An antibody Fv on the surface of a HicB family antitoxin

The surface covered here is part greasy, part acidic. Strands and loops expose cysteine, phenylalanine and tyrosine, and beside them runs a helix carrying a methionine and several aspartates and glutamates. It belongs to a type II toxin-antitoxin system HicB family antitoxin from Photobacterium kishitanii. The binder is an antibody Fv; its residues carry the prefix H: (heavy chain) or L: (light chain), and residues without a prefix are the target's. Numbering runs sequentially along each chain. Structures and changes in binding alike were computed, not measured.

Target sequence: MKYLYPVAIELGDEKTAYGVCFPDLDGCFTAGDTYDEALINAPDAIDMYLEDLADNGKTPPIPTKIEAHINDPEYVVFLWSIIEIDVSPYMGGQ

Starting design: VH: QVQLVQSGAEVKKPGSSVKVSCKASGYAFRFQAMNWVRQAPGQGLEWIGQIVPLGDRTNYNAKFQGRVTITVDKSTTTAYMELSSLRSEDTAVYFCAGSGGVRWTYGMGYWGQGTTVTVSS VL: DIQMTQSPSSLSASVGDRVTITCKASQDIGKYLAWYQQKPGKAPKFLIYYAYRRAWGVPDRFSGSGSGTDFTLTISSLQPEDFATYFCQQGDDYPWTFGQGTKLEIK

In the starting model, H:Arg30 formed a salt bridge with Glu10, and H:Phe31 lay against Glu10, Gly19, Val20, Cys21 and Phe78. H:Leu54 covered Glu74, Tyr75 and Phe78, while H:Arg57 paired with Asp26. CDR-H3 crossed Phe29 and reached the helix at Met48. On the light chain, L:Lys31 paired with Asp55, and L:Arg53 with Glu51 and Asp52. Each round below applied mutations to the current lead, meaning the best design so far.

Round 1. The mutations were H:glycine 26 to histidine in CDR-H1 and L:tyrosine 32 to arginine in CDR-L1. H:Gly26 shared a backbone-to-backbone hydrogen bond with Lys15; L:Tyr32 only came near Asp52 and Asn56. The pair ranked better than the start and became the current lead. H:His26 kept the backbone bond and also packed against Lys15, while L:Arg32 formed a salt bridge with Asp52. Arginine's positive charge probably suits this acidic helix, though the two mutations were not separated.

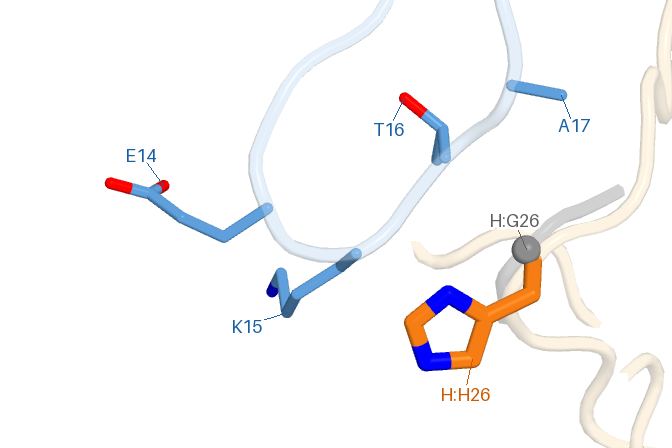
H:glycine 26 to histidine near Glu14, Lys15, Thr16 and Ala17, with the old side chain gray, the new one orange and the target blue. These views use one predicted model apiece and draw its polar contacts as dashes; only those that persist from model to model count as bonds in the text.

Round 2. Three mutations came together: H:phenylalanine 31 to valine, H:arginine 103 to valine in CDR-H3, and L:alanine 55 to glycine in CDR-L2. H:Phe31 sat among Glu10, Gly19, Val20, Cys21 and Phe78. H:Arg103 packed on Gly27 and Tyr49 and paired with Asp52; L:Ala55 had no steady contact. This set also ranked better, and all three were carried forward. H:Val31 touched Gly19, Cys21, Phe29 and Phe78, but H:Val103 kept only Gly27. The contacts do not explain the gain, since a salt bridge was given up.

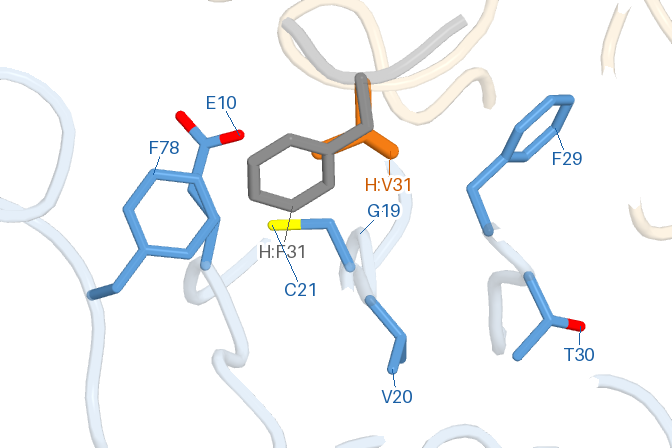
H:phenylalanine 31 to valine, with Glu10, Gly19, Val20, Cys21, Phe29, Thr30 and Phe78.

Round 3. H:alanine 28 to threonine was joined by H:glycine 101 to arginine. H:Ala28 rested on Ala17, and H:Gly101 merely approached Phe29. Predicted binding ranked worse, so the lead stayed. Yet contacts were added: H:Thr28 hydrogen-bonded to Glu10, and H:Arg101 made backbone hydrogen bonds to Thr30 and Ala31, packed on Ala31 and Gly32, and formed a salt bridge with Asp33. Nothing in these contacts accounts for the drop.

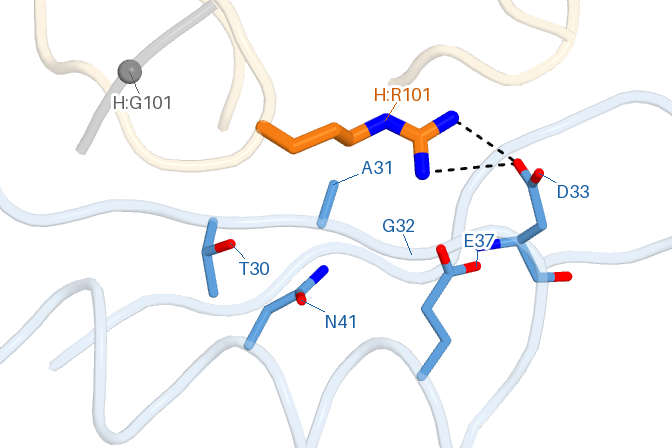
H:glycine 101 to arginine, with the old binder laid onto the new pose, near Thr30, Ala31, Gly32 and Asp33.

Round 4. Here H:histidine 26 went to glutamine, H:valine 102 to alanine and L:arginine 53 to glutamine. H:His26 held its backbone bond with Lys15, H:Val102 packed on Met48, and L:Arg53 packed on Met48 and paired with Glu51. The trio ranked worse than the lead and was dropped. H:Gln26 added a hydrogen bond to the backbone of Glu14, and H:Ala102 shifted to Phe29 and Ala45, but L:Gln53 found no steady contact. Losing arginine's charge opposite Glu51 may have contributed.

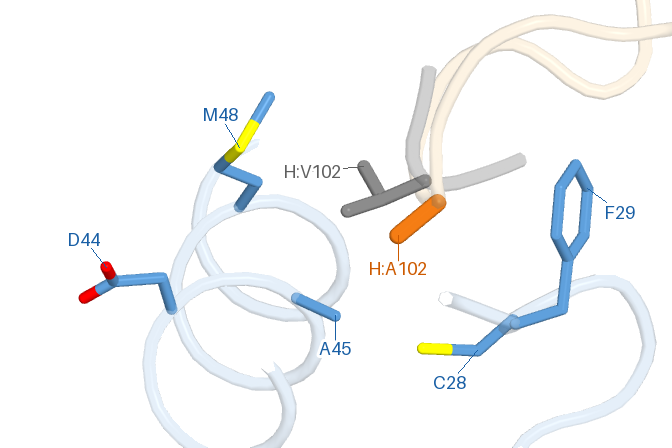
H:valine 102 to alanine, with Cys28, Phe29, Asp44, Ala45 and Met48.

Round 5. The mutations were H:valine 31 to serine and L:tyrosine 52 to arginine. H:Val31 packed on Gly19, Cys21, Phe29 and Phe78; L:Tyr52 hydrogen-bonded to Glu51. By prediction the result was far worse, and the lead was kept. H:Ser31 stayed near the same pocket without packing firmly, and L:Arg52 had no steady contact despite its charge. Serine is probably too small and polar for so greasy a site.

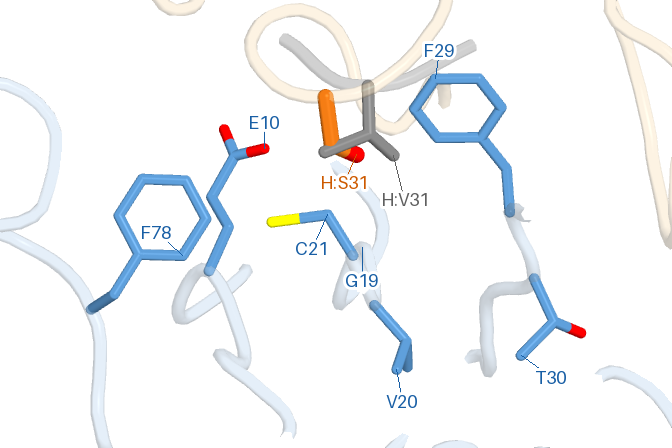
H:valine 31 to serine, with Gly19, Val20, Cys21, Phe29 and Phe78.

Round 6. H:tyrosine 27 to threonine was tried with L:arginine 53 to tyrosine. H:Tyr27 shared a backbone-to-backbone hydrogen bond with Ala17, and L:Arg53 packed on Met48 and paired with Glu51. The double mutant ranked worse; neither change was kept. H:Thr27 retained its backbone bond. L:Tyr53 still covered Met48, but met Glu51 through a hydrogen bond instead of a salt bridge, and the missing charge may have counted against it.

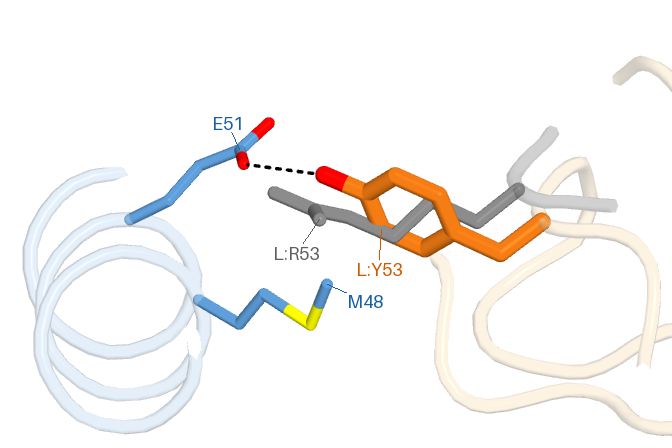
L:arginine 53 to tyrosine, with Met48 and Glu51.

Round 7. This time H:valine 31 became leucine, H:valine 102 tyrosine and L:tyrosine 50 tryptophan. H:Val31 filled its greasy pocket and H:Val102 lay on Met48. L:Tyr50 packed on Met48, Glu51 and Asp52, with hydrogen bonds to Asp52 and Asp55. The three together ranked far worse, leaving the lead unchanged. H:Leu31 kept most of its pocket but not Phe29, H:Tyr102 only neared Thr30, and L:Trp50 packed on Met48 and Asp52 without either hydrogen bond. Tryptophan lacks tyrosine's hydroxyl, which may be part of the reason.

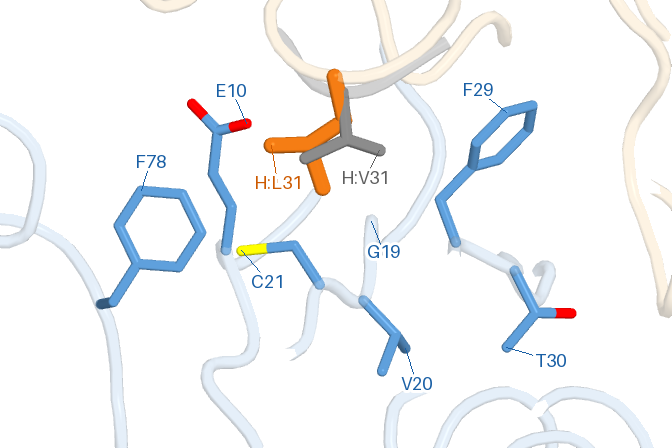
H:valine 31 to leucine, with Gly19, Val20, Cys21, Phe29 and Phe78.

Round 8. H:histidine 26 to aspartate, H:tyrosine 106 to methionine and L:arginine 53 to methionine were combined. H:His26 held Lys15 through its backbone, H:Tyr106 packed on Met48, and L:Arg53 covered Met48 and paired with Glu51. Predicted binding fell far below the lead's, so all three were discarded. The model did not settle on a reliable position for this variant, so its contacts cannot be read. Removing arginine's charge beside Glu51 is one plausible cost.

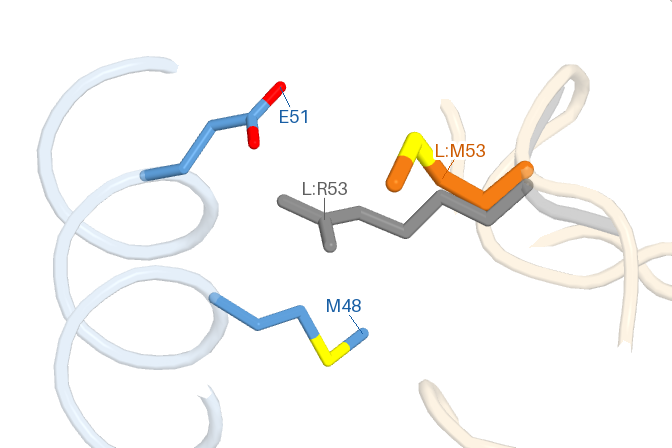
L:arginine 53 to methionine, with the variant laid onto the earlier design's pose, near Met48 and Glu51.

Round 9. The mutations were H:alanine 28 to serine and H:leucine 54 to methionine in CDR-H2. H:Ala28 rested on Ala17; H:Leu54 packed on Cys21 and Glu74. Ranked better than the lead, this pair replaced it. H:Ser28 hydrogen-bonded to Glu10, while H:Met54 kept both old neighbors and added Phe29 and Tyr75. Methionine's long, flexible side chain probably covers more of this greasy patch, though serine's share is unknown.

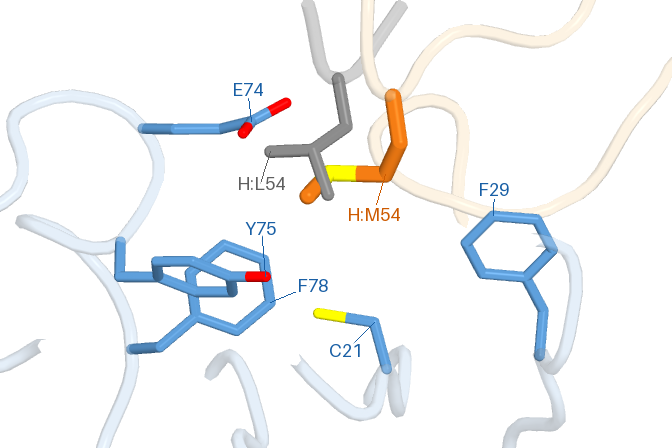
H:leucine 54 to methionine, with Cys21, Phe29, Glu74, Tyr75 and Phe78.

Round 10. H:serine 28 to glutamate accompanied H:glycine 101 to proline. H:Ser28 hydrogen-bonded to Glu10, and H:Gly101 only came near Gly27 and Phe29. The outcome was far worse in the predicted ranking, and the lead held. H:Pro101 gained a backbone hydrogen bond to Thr30, but H:Glu28 sat close to Glu10, and H:Val31 lost Cys21 and Phe78. Repulsion between the two negative charges is a likely factor.

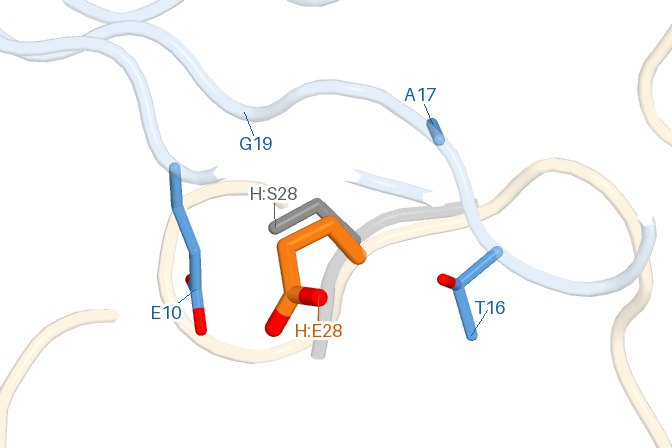
H:serine 28 to glutamate, with Glu10, Thr16, Ala17 and Gly19.

Round 11. H:tyrosine 27 to phenylalanine was paired with L:tyrosine 52 to isoleucine. H:Tyr27 bonded to Ala17 backbone to backbone; L:Tyr52 packed on Glu51 and hydrogen-bonded to it. Together they ranked worse, and the lead stood. H:Phe27 lost its backbone bond, L:Ile52 had no steady contact, and H:Met54 traded Cys21 for Phe78. Isoleucine's side chain cannot hydrogen-bond to Glu51, which may explain some of the loss.

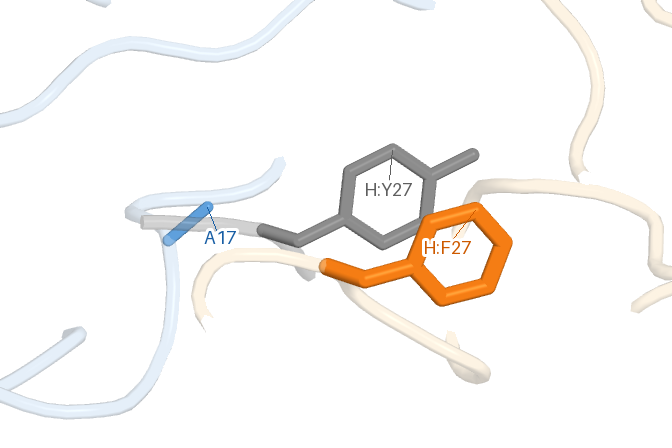
H:tyrosine 27 to phenylalanine, beside Ala17.

Round 12. H:arginine 30 to valine and H:valine 103 to leucine were tested together. H:Arg30 packed on Glu10 and Val77 and formed a salt bridge with Glu10; H:Val103 packed on Gly27 and Phe29, with a backbone-to-backbone hydrogen bond to Gly27. This combination ranked worse and was set aside. H:Val30 packed on Glu10 and Phe78, and H:Leu103 kept only the backbone bond. Valine has no charge with which to answer Glu10, a probable weakness.

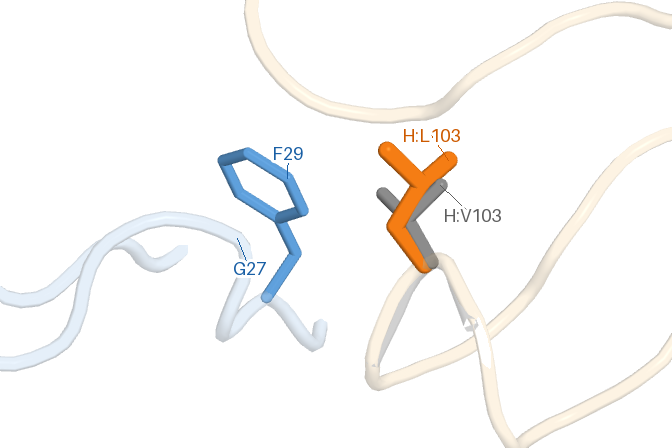
H:valine 103 to leucine, with Gly27 and Phe29.

Round 13. The mutations were H:threonine 105 to valine and L:arginine 32 to threonine. H:Thr105 packed on Met48 and Asp52, and L:Arg32 formed its salt bridge with Asp52. The predictions placed the pair far below the lead, which remained. H:Val105 had no steady contact, and L:Thr32 only approached Asp52. An uncharged threonine cannot replace that salt bridge, a likely part of the loss.

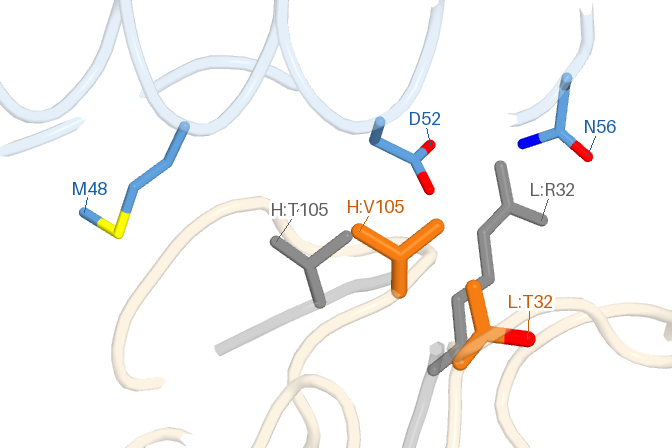
H:threonine 105 to valine and L:arginine 32 to threonine, with Met48, Asp52 and Asn56.

Round 14. H:arginine 30 to serine was tried with H:valine 103 to leucine. The old residues again offered the Glu10 salt bridge and the contacts with Gly27 and Phe29. This version ranked far worse, so nothing was carried forward. H:Ser30 hydrogen-bonded to Glu10, H:Leu103 only neared its former partners, and H:Arg57 lost its salt bridge with Asp26. Since round 12 shared the leucine, serine at H:30 appears more costly than valine there, perhaps because it offers less greasy surface.

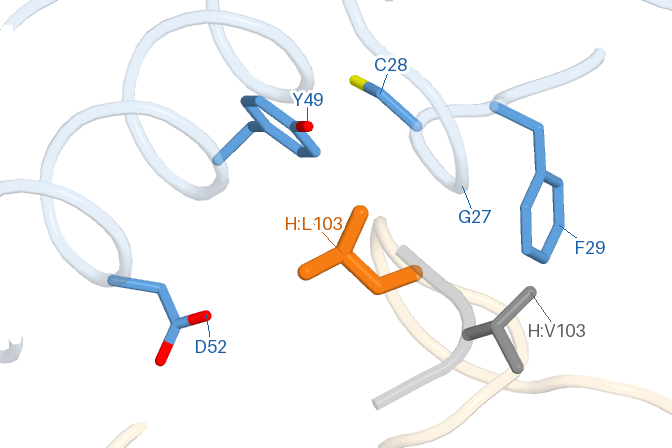
H:valine 103 to leucine, with Gly27, Cys28, Phe29, Tyr49 and Asp52.

Round 15. H:valine 31 to leucine returned, now with H:methionine 54 to phenylalanine. H:Val31 packed on Gly19, Val20, Cys21, Phe29 and Phe78; H:Met54 on Cys21, Phe29, Glu74 and Tyr75. The pair ranked worse, and the lead did not change. H:Leu31 kept all five neighbors, but H:Phe54 kept only Glu74 and Tyr75. A stiff aromatic ring may adapt to this patch less readily than methionine.

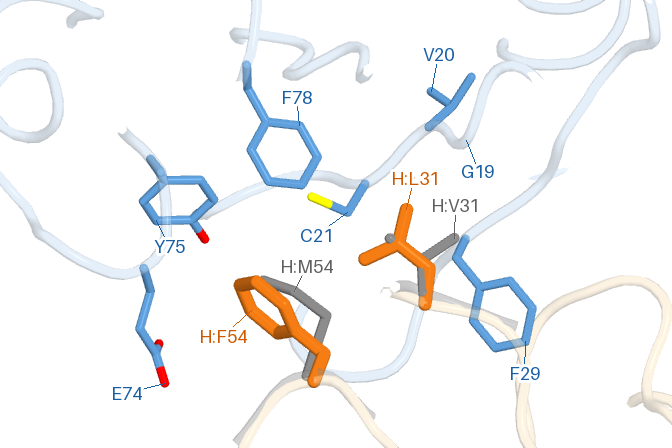
H:valine 31 to leucine and H:methionine 54 to phenylalanine, with Cys21, Phe29, Glu74, Tyr75 and Phe78.

Round 16. H:arginine 30 to glutamine, H:tryptophan 104 to tyrosine and L:arginine 53 to asparagine came together. H:Arg30 packed on Glu10 and Val77 and paired with Glu10, H:Trp104 packed on Asp26 and Gly27, and L:Arg53 covered Met48 and paired with Glu51. The set ranked far worse and was rejected. H:Gln30 still packed on Glu10, but H:Tyr104 and L:Asn53 made no firm contact. Giving up two positive charges that faced acids probably hurt.

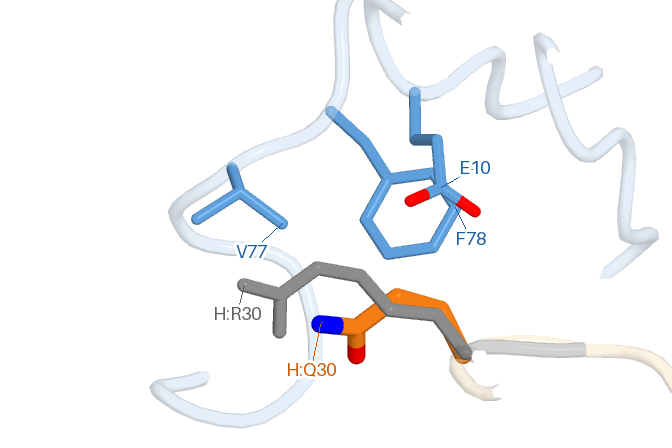
H:arginine 30 to glutamine, with Glu10, Val77 and Phe78.

The best design overall was the lead set in round 9, ranked far better than the start by prediction. It combines H:His26, H:Ser28, H:Val31, H:Met54, H:Val103, L:Arg32 and L:Gly55.

Final design: VH: QVQLVQSGAEVKKPGSSVKVSCKASHYSFRVQAMNWVRQAPGQGLEWIGQIVPMGDRTNYNAKFQGRVTITVDKSTTTAYMELSSLRSEDTAVYFCAGSGGVVWTYGMGYWGQGTTVTVSS VL: DIQMTQSPSSLSASVGDRVTITCKASQDIGKRLAWYQQKPGKAPKFLIYYAYRRGWGVPDRFSGSGSGTDFTLTISSLQPEDFATYFCQQGDDYPWTFGQGTKLEIK

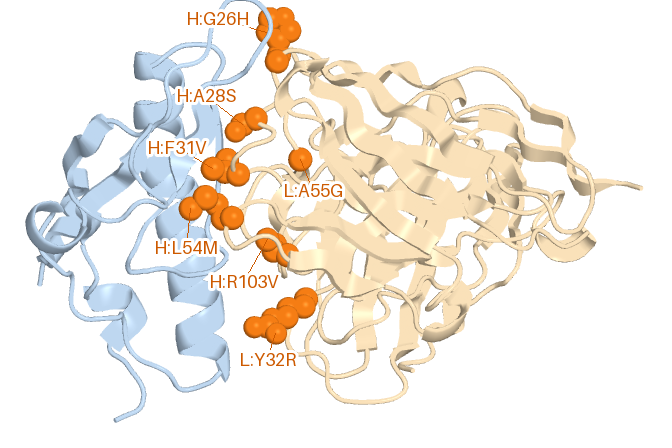
The whole final complex, target pale blue and binder pale orange, with side chains that differ from the start as orange spheres.

What this target wants from a binder, as far as the predictions show, is positive charge over its acids and compact greasy side chains in its pocket. They favor arginine at H:30 for Glu10, at L:32 for Asp52 and at L:53 for Glu51; every neutral replacement tried there ranked lower, though always alongside another mutation. H:Arg57 and L:Lys31 also formed salt bridges in the final model, but were never varied.

For the pocket around Cys21, Phe29 and Phe78, the predictions favor valine at H:31 over serine or leucine, and methionine at H:54, flexible enough to span Cys21 to Tyr75. Valine at H:102 and H:103 also outranked the alternatives tried in the lead. Tyrosines at L:50 and L:52 combine packing with hydrogen bonds to the helix's acids, and their replacements fared worse in company.

At H:28, small, polar serine is favored, and a negative charge near Glu10 is best avoided. Histidine at H:26 and glycine at H:101 are safer kept than changed, although no mutation there was tested alone. Round 3 adds a caution: more contacts did not guarantee a better predicted rank.